# Binder substitutions against a DUF4406 domain-containing protein

The target is a DUF4406 domain-containing protein from Lentisphaerota.

Target sequence: MKKPLFSKKDIVYIAGPVRGIPKKNAPKFLAVEKFLVETYGCKVLNPVRITDPHVARCHKGRKGKALQREYARHDIDLVFKSTAIFMMSGWDPSVGATAEYYLSRWLMLKIVHEYQLVP

Starting minibinder: DSEKKEKLKEIAKKAAKEIIKKYEAKIVDVVAALRGGIYKIILSAELPNGSELYIKIEYYKNAKKSKARIIGIEKAKQ

Predicted complex (target, then binder):
Amino acid sequence: MKKPLFSKKDIVYIAGPVRGIPKKNAPKFLAVEKFLVETYGCKVLNPVRITDPHVARCHKGRKGKALQREYARHDIDLVFKSTAIFMMSGWDPSVGATAEYYLSRWLMLKIVHEYQLVP
Amino acid sequence: DSEKKEKLKEIAKKAAKEIIKKYEAKIVDVVAALRGGIYKIILSAELPNGSELYIKIEYYKNAKKSKARIIGIEKAKQ
């Protein structure tokens, strides 16, 4: 019997490309979240839903490196709270997604790539 | 494989045809998996007002039959 990629006990962080994509790729991040919940019943920590509104509200007026550090700090906290990370297609060129990928390896999280969904 | 993704995107587009037409939506992307012999697909599309429409499709390859339903409409943050 084939093991599912995630279980309902998983807490899954979503990582993927943001820059250069319309709406900062938010539609894809949200689609992935709905897919994971509908398919596996897992919990999802989605930076688009959680970090982006939080940083916009709590760090108004921050720009450049200071703003980038606030996004990174909050996203890293979400990775630490996760049991697994889902890597969206196209993540490789993203500095943030790459950092989250290697952090996930260091934390020994389960790592699942989008291409694994349709082997 | 981009070929499989494009094929699944076309399957999802066809299955959601009436919903897409009714809401005048523009397809953005899909996420799909094969599980239990069924393709499970989430299709995202943009409405004229800029909101995102999410449709769940289950495609039964052997029966060449699909089911589609709206699972949400959300405003994109920022």
């Amino acid at each position: 019997m084939k093991k599912p990629l995630f279980s309902k006990k998983d807490i899954v962080y979503i990582a993927g490309p943001v820059r250069g994509i319309p709406k900062k790729n938010a539609p894809k991040f949200l689609a992935v979240e709905k897919f994971l919940v509908e398919t596996y019943g897992c919990k999802v920590l989605n930076p688009v839903r959680i970090t982006d509104p939080h940083v916009a509200r709590c760090h108004k007026g921050r720009k450049g490196k200071a703003l980038q550090r606030e996004y990174a700090r909050h996203d890293i906290d979400l990775v630490f709270k996760s049991t697994a990370i889902f890597m969206m297609s196209g993540w490789d060129p993203s500095v943030g997604a790459t950092a989250e990928y290697y952090l996930s390896r260091w934390l020994m999280l389960k790592i699942v790539h989008e291409y694994q969904l349709v082997p | 494989d981009s070929e499989k993704k494009e094929k699944l995107k076309e399957i999802a587009k066809k299955a959601a045809k009436e919903i897409i037409k009714k809401y005048e939506a523009k397809i953005v992307d899909v996420v799909a998996a094969l599980r239990g012999g069924i393709y499970k697909i989430i299709l995202s599309a943009e409405l004229p007002n800029g909101s995102e429409l999410y449709i769940k499709i289950e495609y039964y390859k052997n029966a060449k039959k699909s089911k589609a339903r709206i699972i949400g409409i959300e405003k994109a943050k920022q």

None of these binders has been made or tested; all structures and binding effects are predictions.

1. Would changing the binder's Asp29 to Gly and Ile42 to Val hurt binding? Yes, it is predicted to hurt badly. Asp29 forms a salt bridge with target Lys28, and Ile42 rests on target Ala31 and Phe35. With both shortened, no reliable complex emerges, though neither substitution can be blamed individually. The starting design remains the current lead.

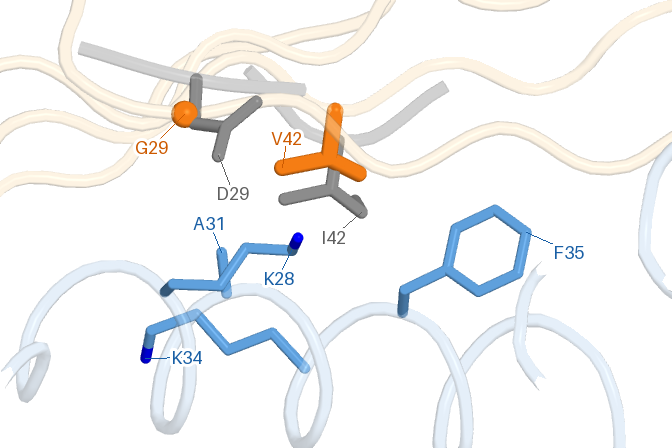
Ile42 to Val and Asp29 to Gly near target Lys28, Ala31 and Phe35, with old side chains gray, new ones orange and target residues blue. Throughout, dashed lines are the polar contacts of just the one model drawn; a bond that most other predictions lack is treated as absent in the text.

2. Do Ala33 to Thr, Lys40 to Ala and Glu52 to Gln make a stronger, weaker or unchanged binder? A much weaker one is predicted. Ala33 sits against target Phe35 and Leu117, Lys40 grazes the target, and Glu52 pairs with target Lys23. The variant has no convincing placement; one possibility is that branched threonine crowds the space alanine occupies.

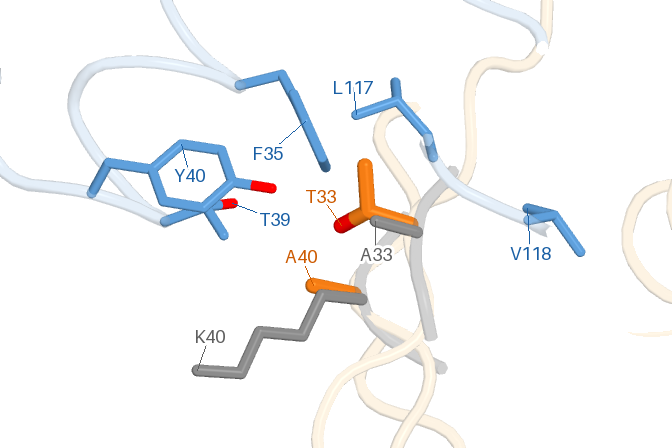
Ala33 to Thr and Lys40 to Ala, overlaid on the earlier pose, near target Phe35, Thr39 and Leu117.

3. What word describes the effect of Lys4 to Phe with Ile71 to Asp? Decline, and a steep one, as modelled. Lys4 hydrogen-bonds to the backbone of target Pro119, and Ile71 lies against target Lys34. Phenylalanine cannot donate that bond and aspartate offers little nonpolar surface, so either could explain why the variant finds no dependable fit.

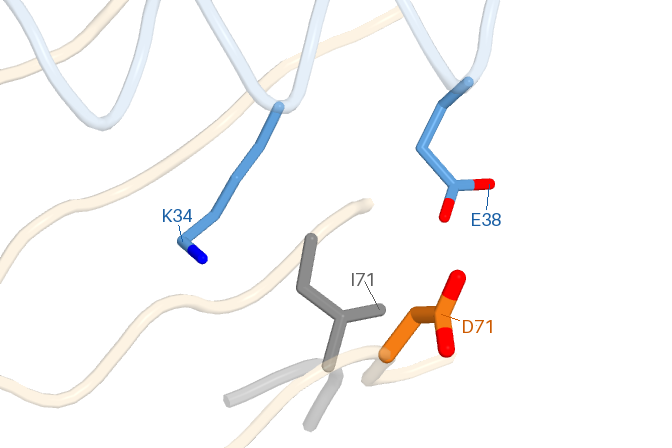
Ile71 to Asp, overlaid on the earlier pose, near target Lys34 and Glu38.

4. Is binding preserved with Lys40 to Asn and Glu74 to Tyr? No, it is predicted to fall sharply. Lys40 only brushes the target, whereas Glu74 forms a salt bridge with target Lys34. The variant's position is uncertain, and the missing negative charge is a possible cause.

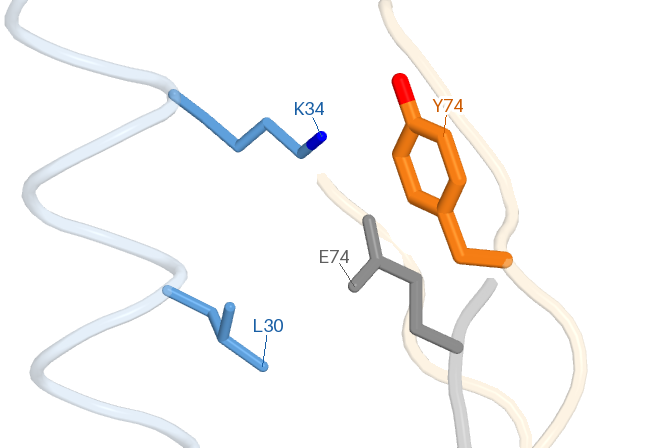
Glu74 to Tyr near target Leu30 and Lys34.

5. Does Ser2 to Arg with Ile73 to Glu improve on the current lead? Yes, a large improvement is predicted. Neither position consistently touches the target, before or after. Elsewhere, binder Val28 and Ser44 settle against target Pro27 while some other packing is lost, so the contacts do not clearly explain the gain. Both substitutions are carried forward.

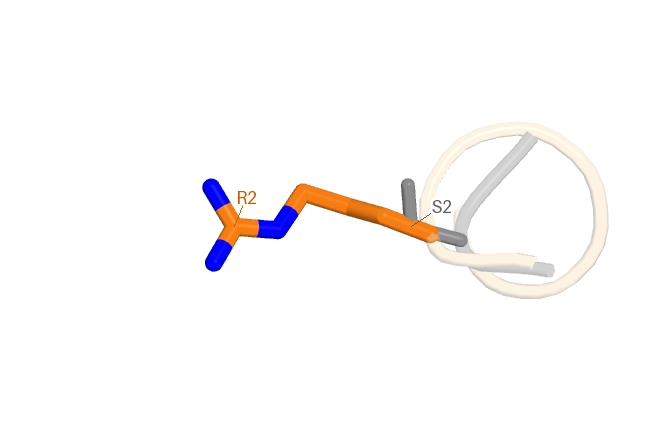
Ser2 to Arg, with no target residue close enough to show.

6. Would Val31 to Asp hurt binding? Yes, severe harm is expected. On the binder's first strand, Val31 nestles against target Ala31, Val32 and Phe35. Aspartate yields no credible complex, probably because burying a charge against this nonpolar patch is costly.

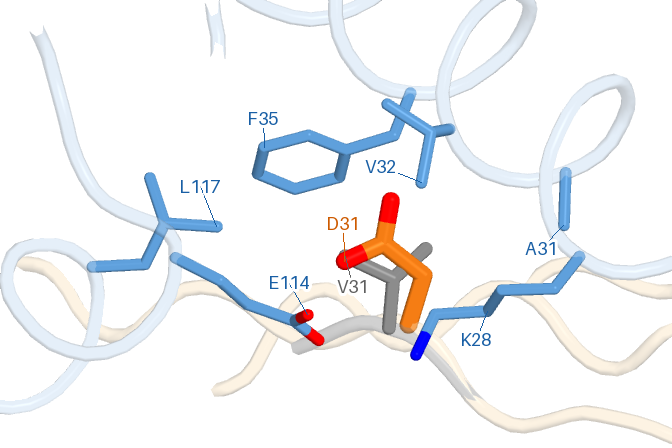
Val31 to Asp, overlaid on the earlier pose, near target Ala31, Val32 and Phe35.

7. Is the Lys56 to Thr variant stronger, weaker or unchanged? Far weaker, by prediction. From the third strand, Lys56 lies along target Glu38 and pairs with its charge. Threonine only skims target Ala31, and the binder shifts, losing packing on target Pro27 and Lys28. Both reach and positive charge appear to matter here.

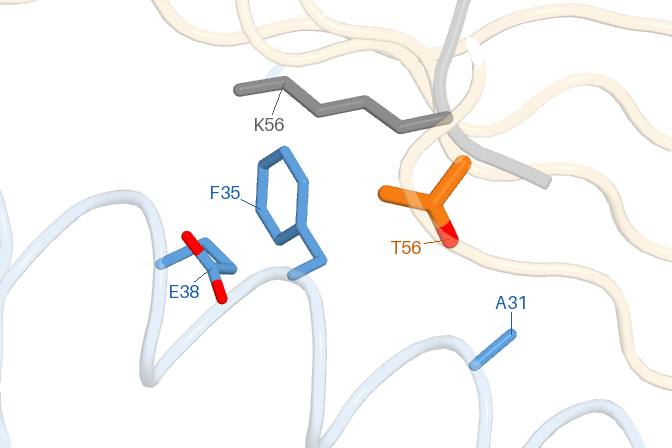
Lys56 to Thr near target Ala31, Phe35 and Glu38.

8. What word sums up Gly50 to Ser, Lys56 to Arg and Lys77 to Arg? Decline, and a large one in the prediction. Ser50 keeps the backbone hydrogen bond to target Lys23, and Arg77 makes only glancing contact. Arg56 retains the salt bridge to target Glu38 but not the packing, and binder Val28 and Ser44 leave target Pro27. The lost packing may contribute, but no substitution is isolated.

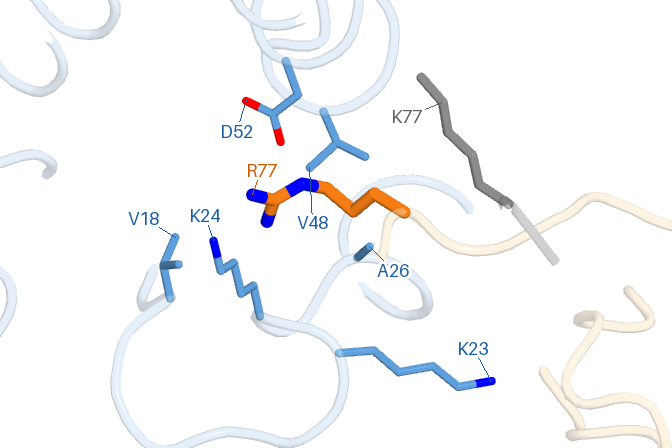
Lys77 to Arg, with the old binder overlaid on the new pose, near target Lys23, Ala26 and Val48.

9. Is binding preserved with Val30 to Glu and Leu34 to Gln? No, the computed binding is greatly reduced. Position 30 still just grazes target Lys28 and Glu114, and position 34 keeps its backbone hydrogen bond with target Leu117. These nearly unchanged contacts leave the drop unexplained.

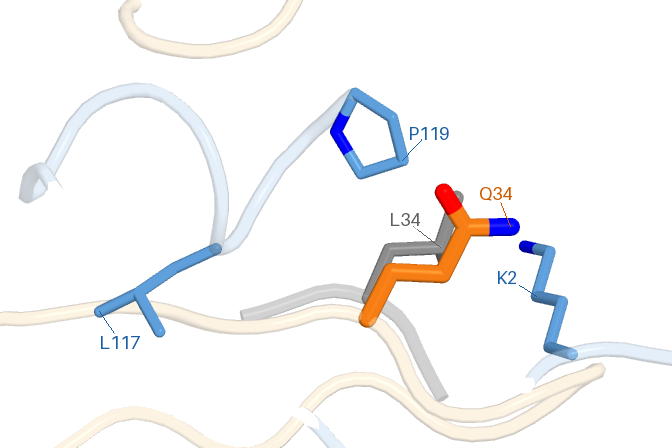
Leu34 to Gln near target Lys2, Leu117 and Pro119.

10. Do Arg35 to Tyr, Ile42 to Thr and Glu46 to Leu improve on the current lead? No, they are predicted to be a long step backward. The original residues rest on target Thr39, cover target Ala31 and Phe35, and pair with target Lys23, respectively. The variant cannot be placed reliably, perhaps because it puts a hydroxyl on the nonpolar patch and removes a salt bridge.

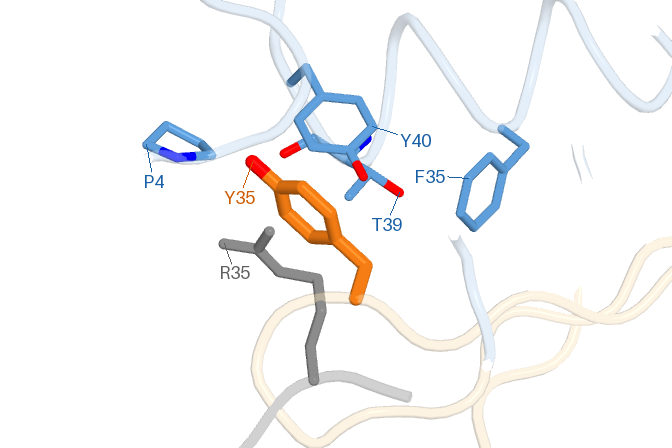
Arg35 to Tyr, overlaid on the earlier pose, near target Pro4, Thr39 and Tyr40.

11. Would Arg35 to Ser with Glu74 to Lys hurt binding? Yes, heavily, according to the prediction. Arg35 leans on target Thr39, and Glu74 pairs with target Lys34. No trustworthy arrangement remains. Serine has little reach, and a lysine facing another lysine could turn attraction into repulsion.

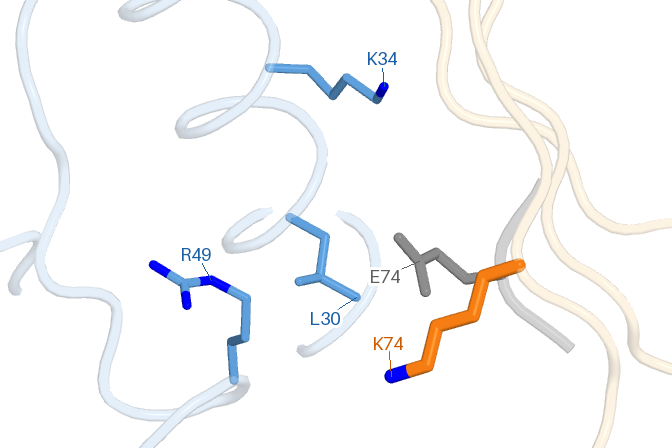
Glu74 to Lys near target Leu30, Lys34 and Arg49.

12. Does Ile42 to Phe give a stronger, weaker or unchanged binder? A much weaker one is expected. Ile42, on the second strand, fits against target Ala31 and Phe35. Phenylalanine is also nonpolar, yet gives no well-defined complex, suggesting that its ring is too bulky.

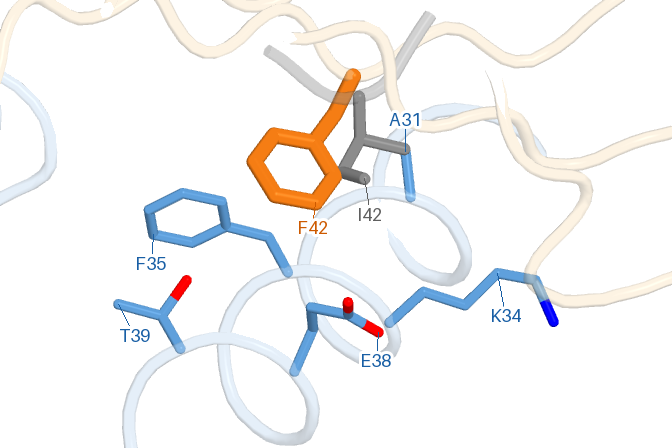
Ile42 to Phe, overlaid on the earlier pose, near target Ala31, Lys34 and Phe35.

13. What word fits Val31 to Asn with Arg35 to Val? Decline, as modelled. The binder shifts, and Asn31 abandons the nonpolar patch to hydrogen-bond with target Glu114 and touch target Leu117 and Val118. Val35 rests on target Thr39 and Tyr40. As with aspartate, a polar group at position 31 seems poorly suited to the patch.

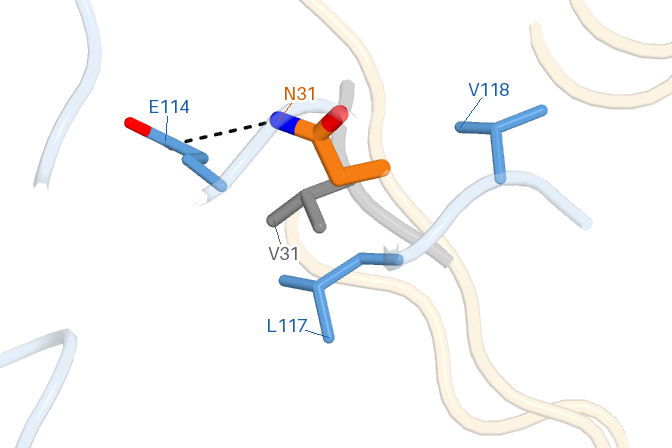
Val31 to Asn, with the old binder overlaid on the new pose, near target Glu114, Leu117 and Val118.

14. Is binding preserved with Ala33 to Gly? Preserved and greatly improved, the prediction says. Alanine presses on target Phe35 and Leu117, while glycine only brushes them. Binder Lys4 and Leu8 now reach target Val118, and binder Val31 meets target Lys28, although Asp29 loses its salt bridge. Removing the methyl group may let the partners settle together better. This variant becomes the current lead.

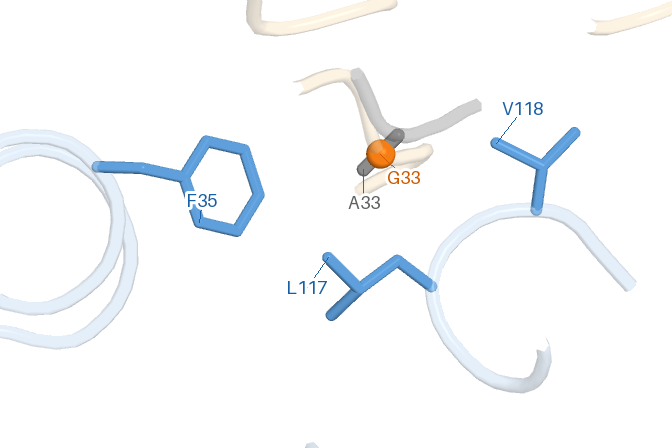
Ala33 to Gly near target Phe35, Leu117 and Val118.

15. Do Leu34 to Tyr, Gly50 to Ala and Glu74 to Ile improve on the current lead? No, a major setback is predicted. Leu34 and Gly50 hydrogen-bond through their backbones to target Leu117 and Lys23, and Glu74 pairs with target Lys34. The variant lacks a reliable pose; added bulk or lost charge could be responsible.

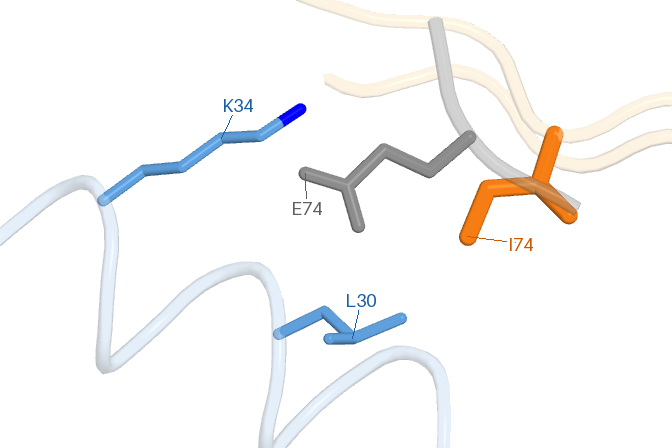
Glu74 to Ile near target Leu30 and Lys34.

16. Would Asp1 to Ser, Lys17 to Ser and Gly36 to Arg hurt binding? No, they are predicted to help. None of the original residues holds a steady contact, and among the replacements only Ser1 grazes the target, at Val118. Binder Leu34 gains packing on target Pro119 and binder Glu52 on target Lys23, while binder Tyr54 loses a hydrogen bond. The benefit looks indirect and cannot be assigned to one substitution. All three are carried forward.

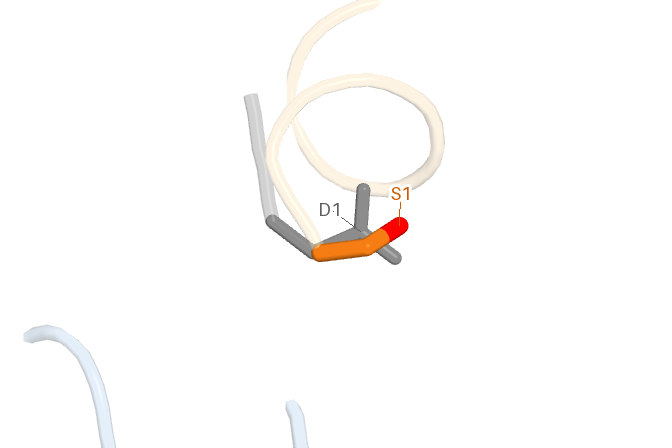
Asp1 to Ser, with no target residue close enough to show.

17. Do Asp29 to Glu, Lys40 to Arg and Lys56 to Ser leave binding stronger, weaker or unchanged? Much weaker, as computed. Glu29 pairs with target Lys28 but approaches the like-charged target Glu114. Arg40 gains a salt bridge to target Glu38, while Ser56 loses contact altogether. Given the threonine result, the new pairings probably cannot make up for losing Lys56.

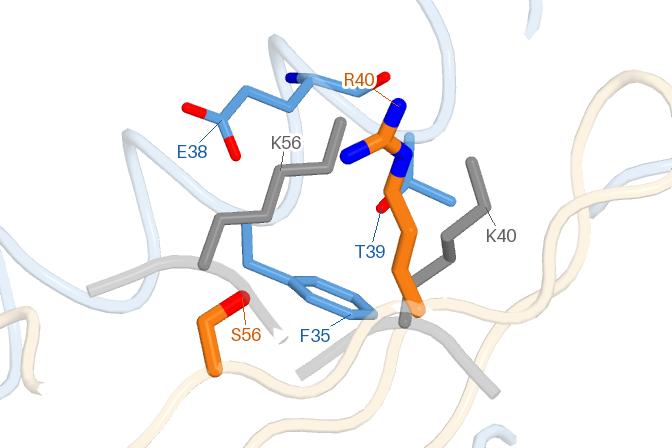
Lys40 to Arg and Lys56 to Ser near target Phe35, Glu38 and Thr39.

18. What word describes the effect of Ile42 to Val with Glu52 to Val? None, as predicted binding is about the same. Val42 keeps isoleucine's contacts with target Ala31, Lys34 and Phe35. Val52 still touches target Pro27 but gives up the salt bridge to target Lys23, and binder Glu74 loses its pairing with target Lys34. Both bridges seem dispensable in this setting. The substitutions are not kept.

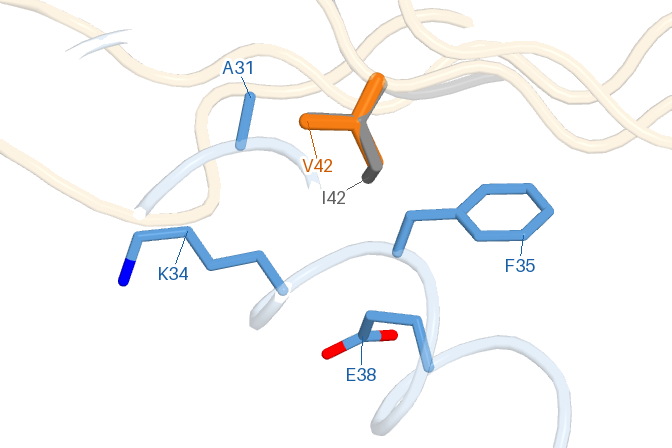
Ile42 to Val near target Ala31, Lys34 and Phe35.

The best design overall is variant 16, which carries Asp1 to Ser, Ser2 to Arg, Lys17 to Ser, Ala33 to Gly, Gly36 to Arg and Ile73 to Glu. It is predicted to bind far better than the start, with a confidently modelled interface.

Final sequence: SREKKEKLKEIAKKAASEIIKKYEAKIVDVVAGLRRGIYKIILSAELPNGSELYIKIEYYKNAKKSKARIIGEEKAKQ

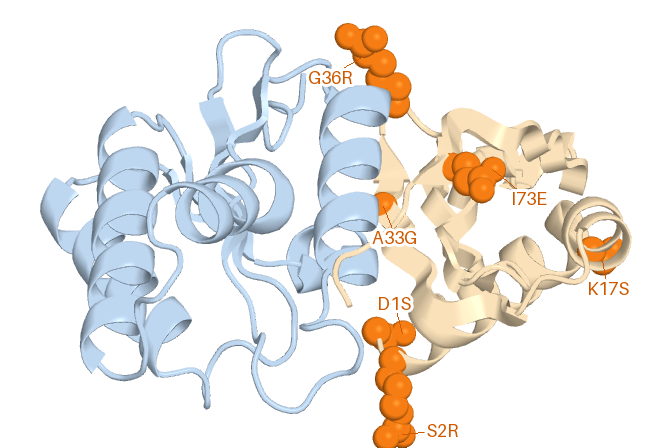
The final complex, with the target pale blue, the binder pale orange and side chains that differ from the start as orange spheres.

The predictions favor compact nonpolar side chains over target Ala31, Val32 and Phe35: valine at binder position 31, isoleucine or valine at 42, and neighboring glycine at 33. They also favor lysine at 56, reaching target Glu38. At the target's C-terminal end, the best design uses binder Lys4, Leu8 and the backbone of Leu34. Binder Arg35 against target Thr39 and Glu74 near target Lys34 are worth keeping, though their replacements only fare poorly alongside other substitutions. The predictions argue against charged or polar residues at 31, a bulky ring at 42 and short side chains at 56.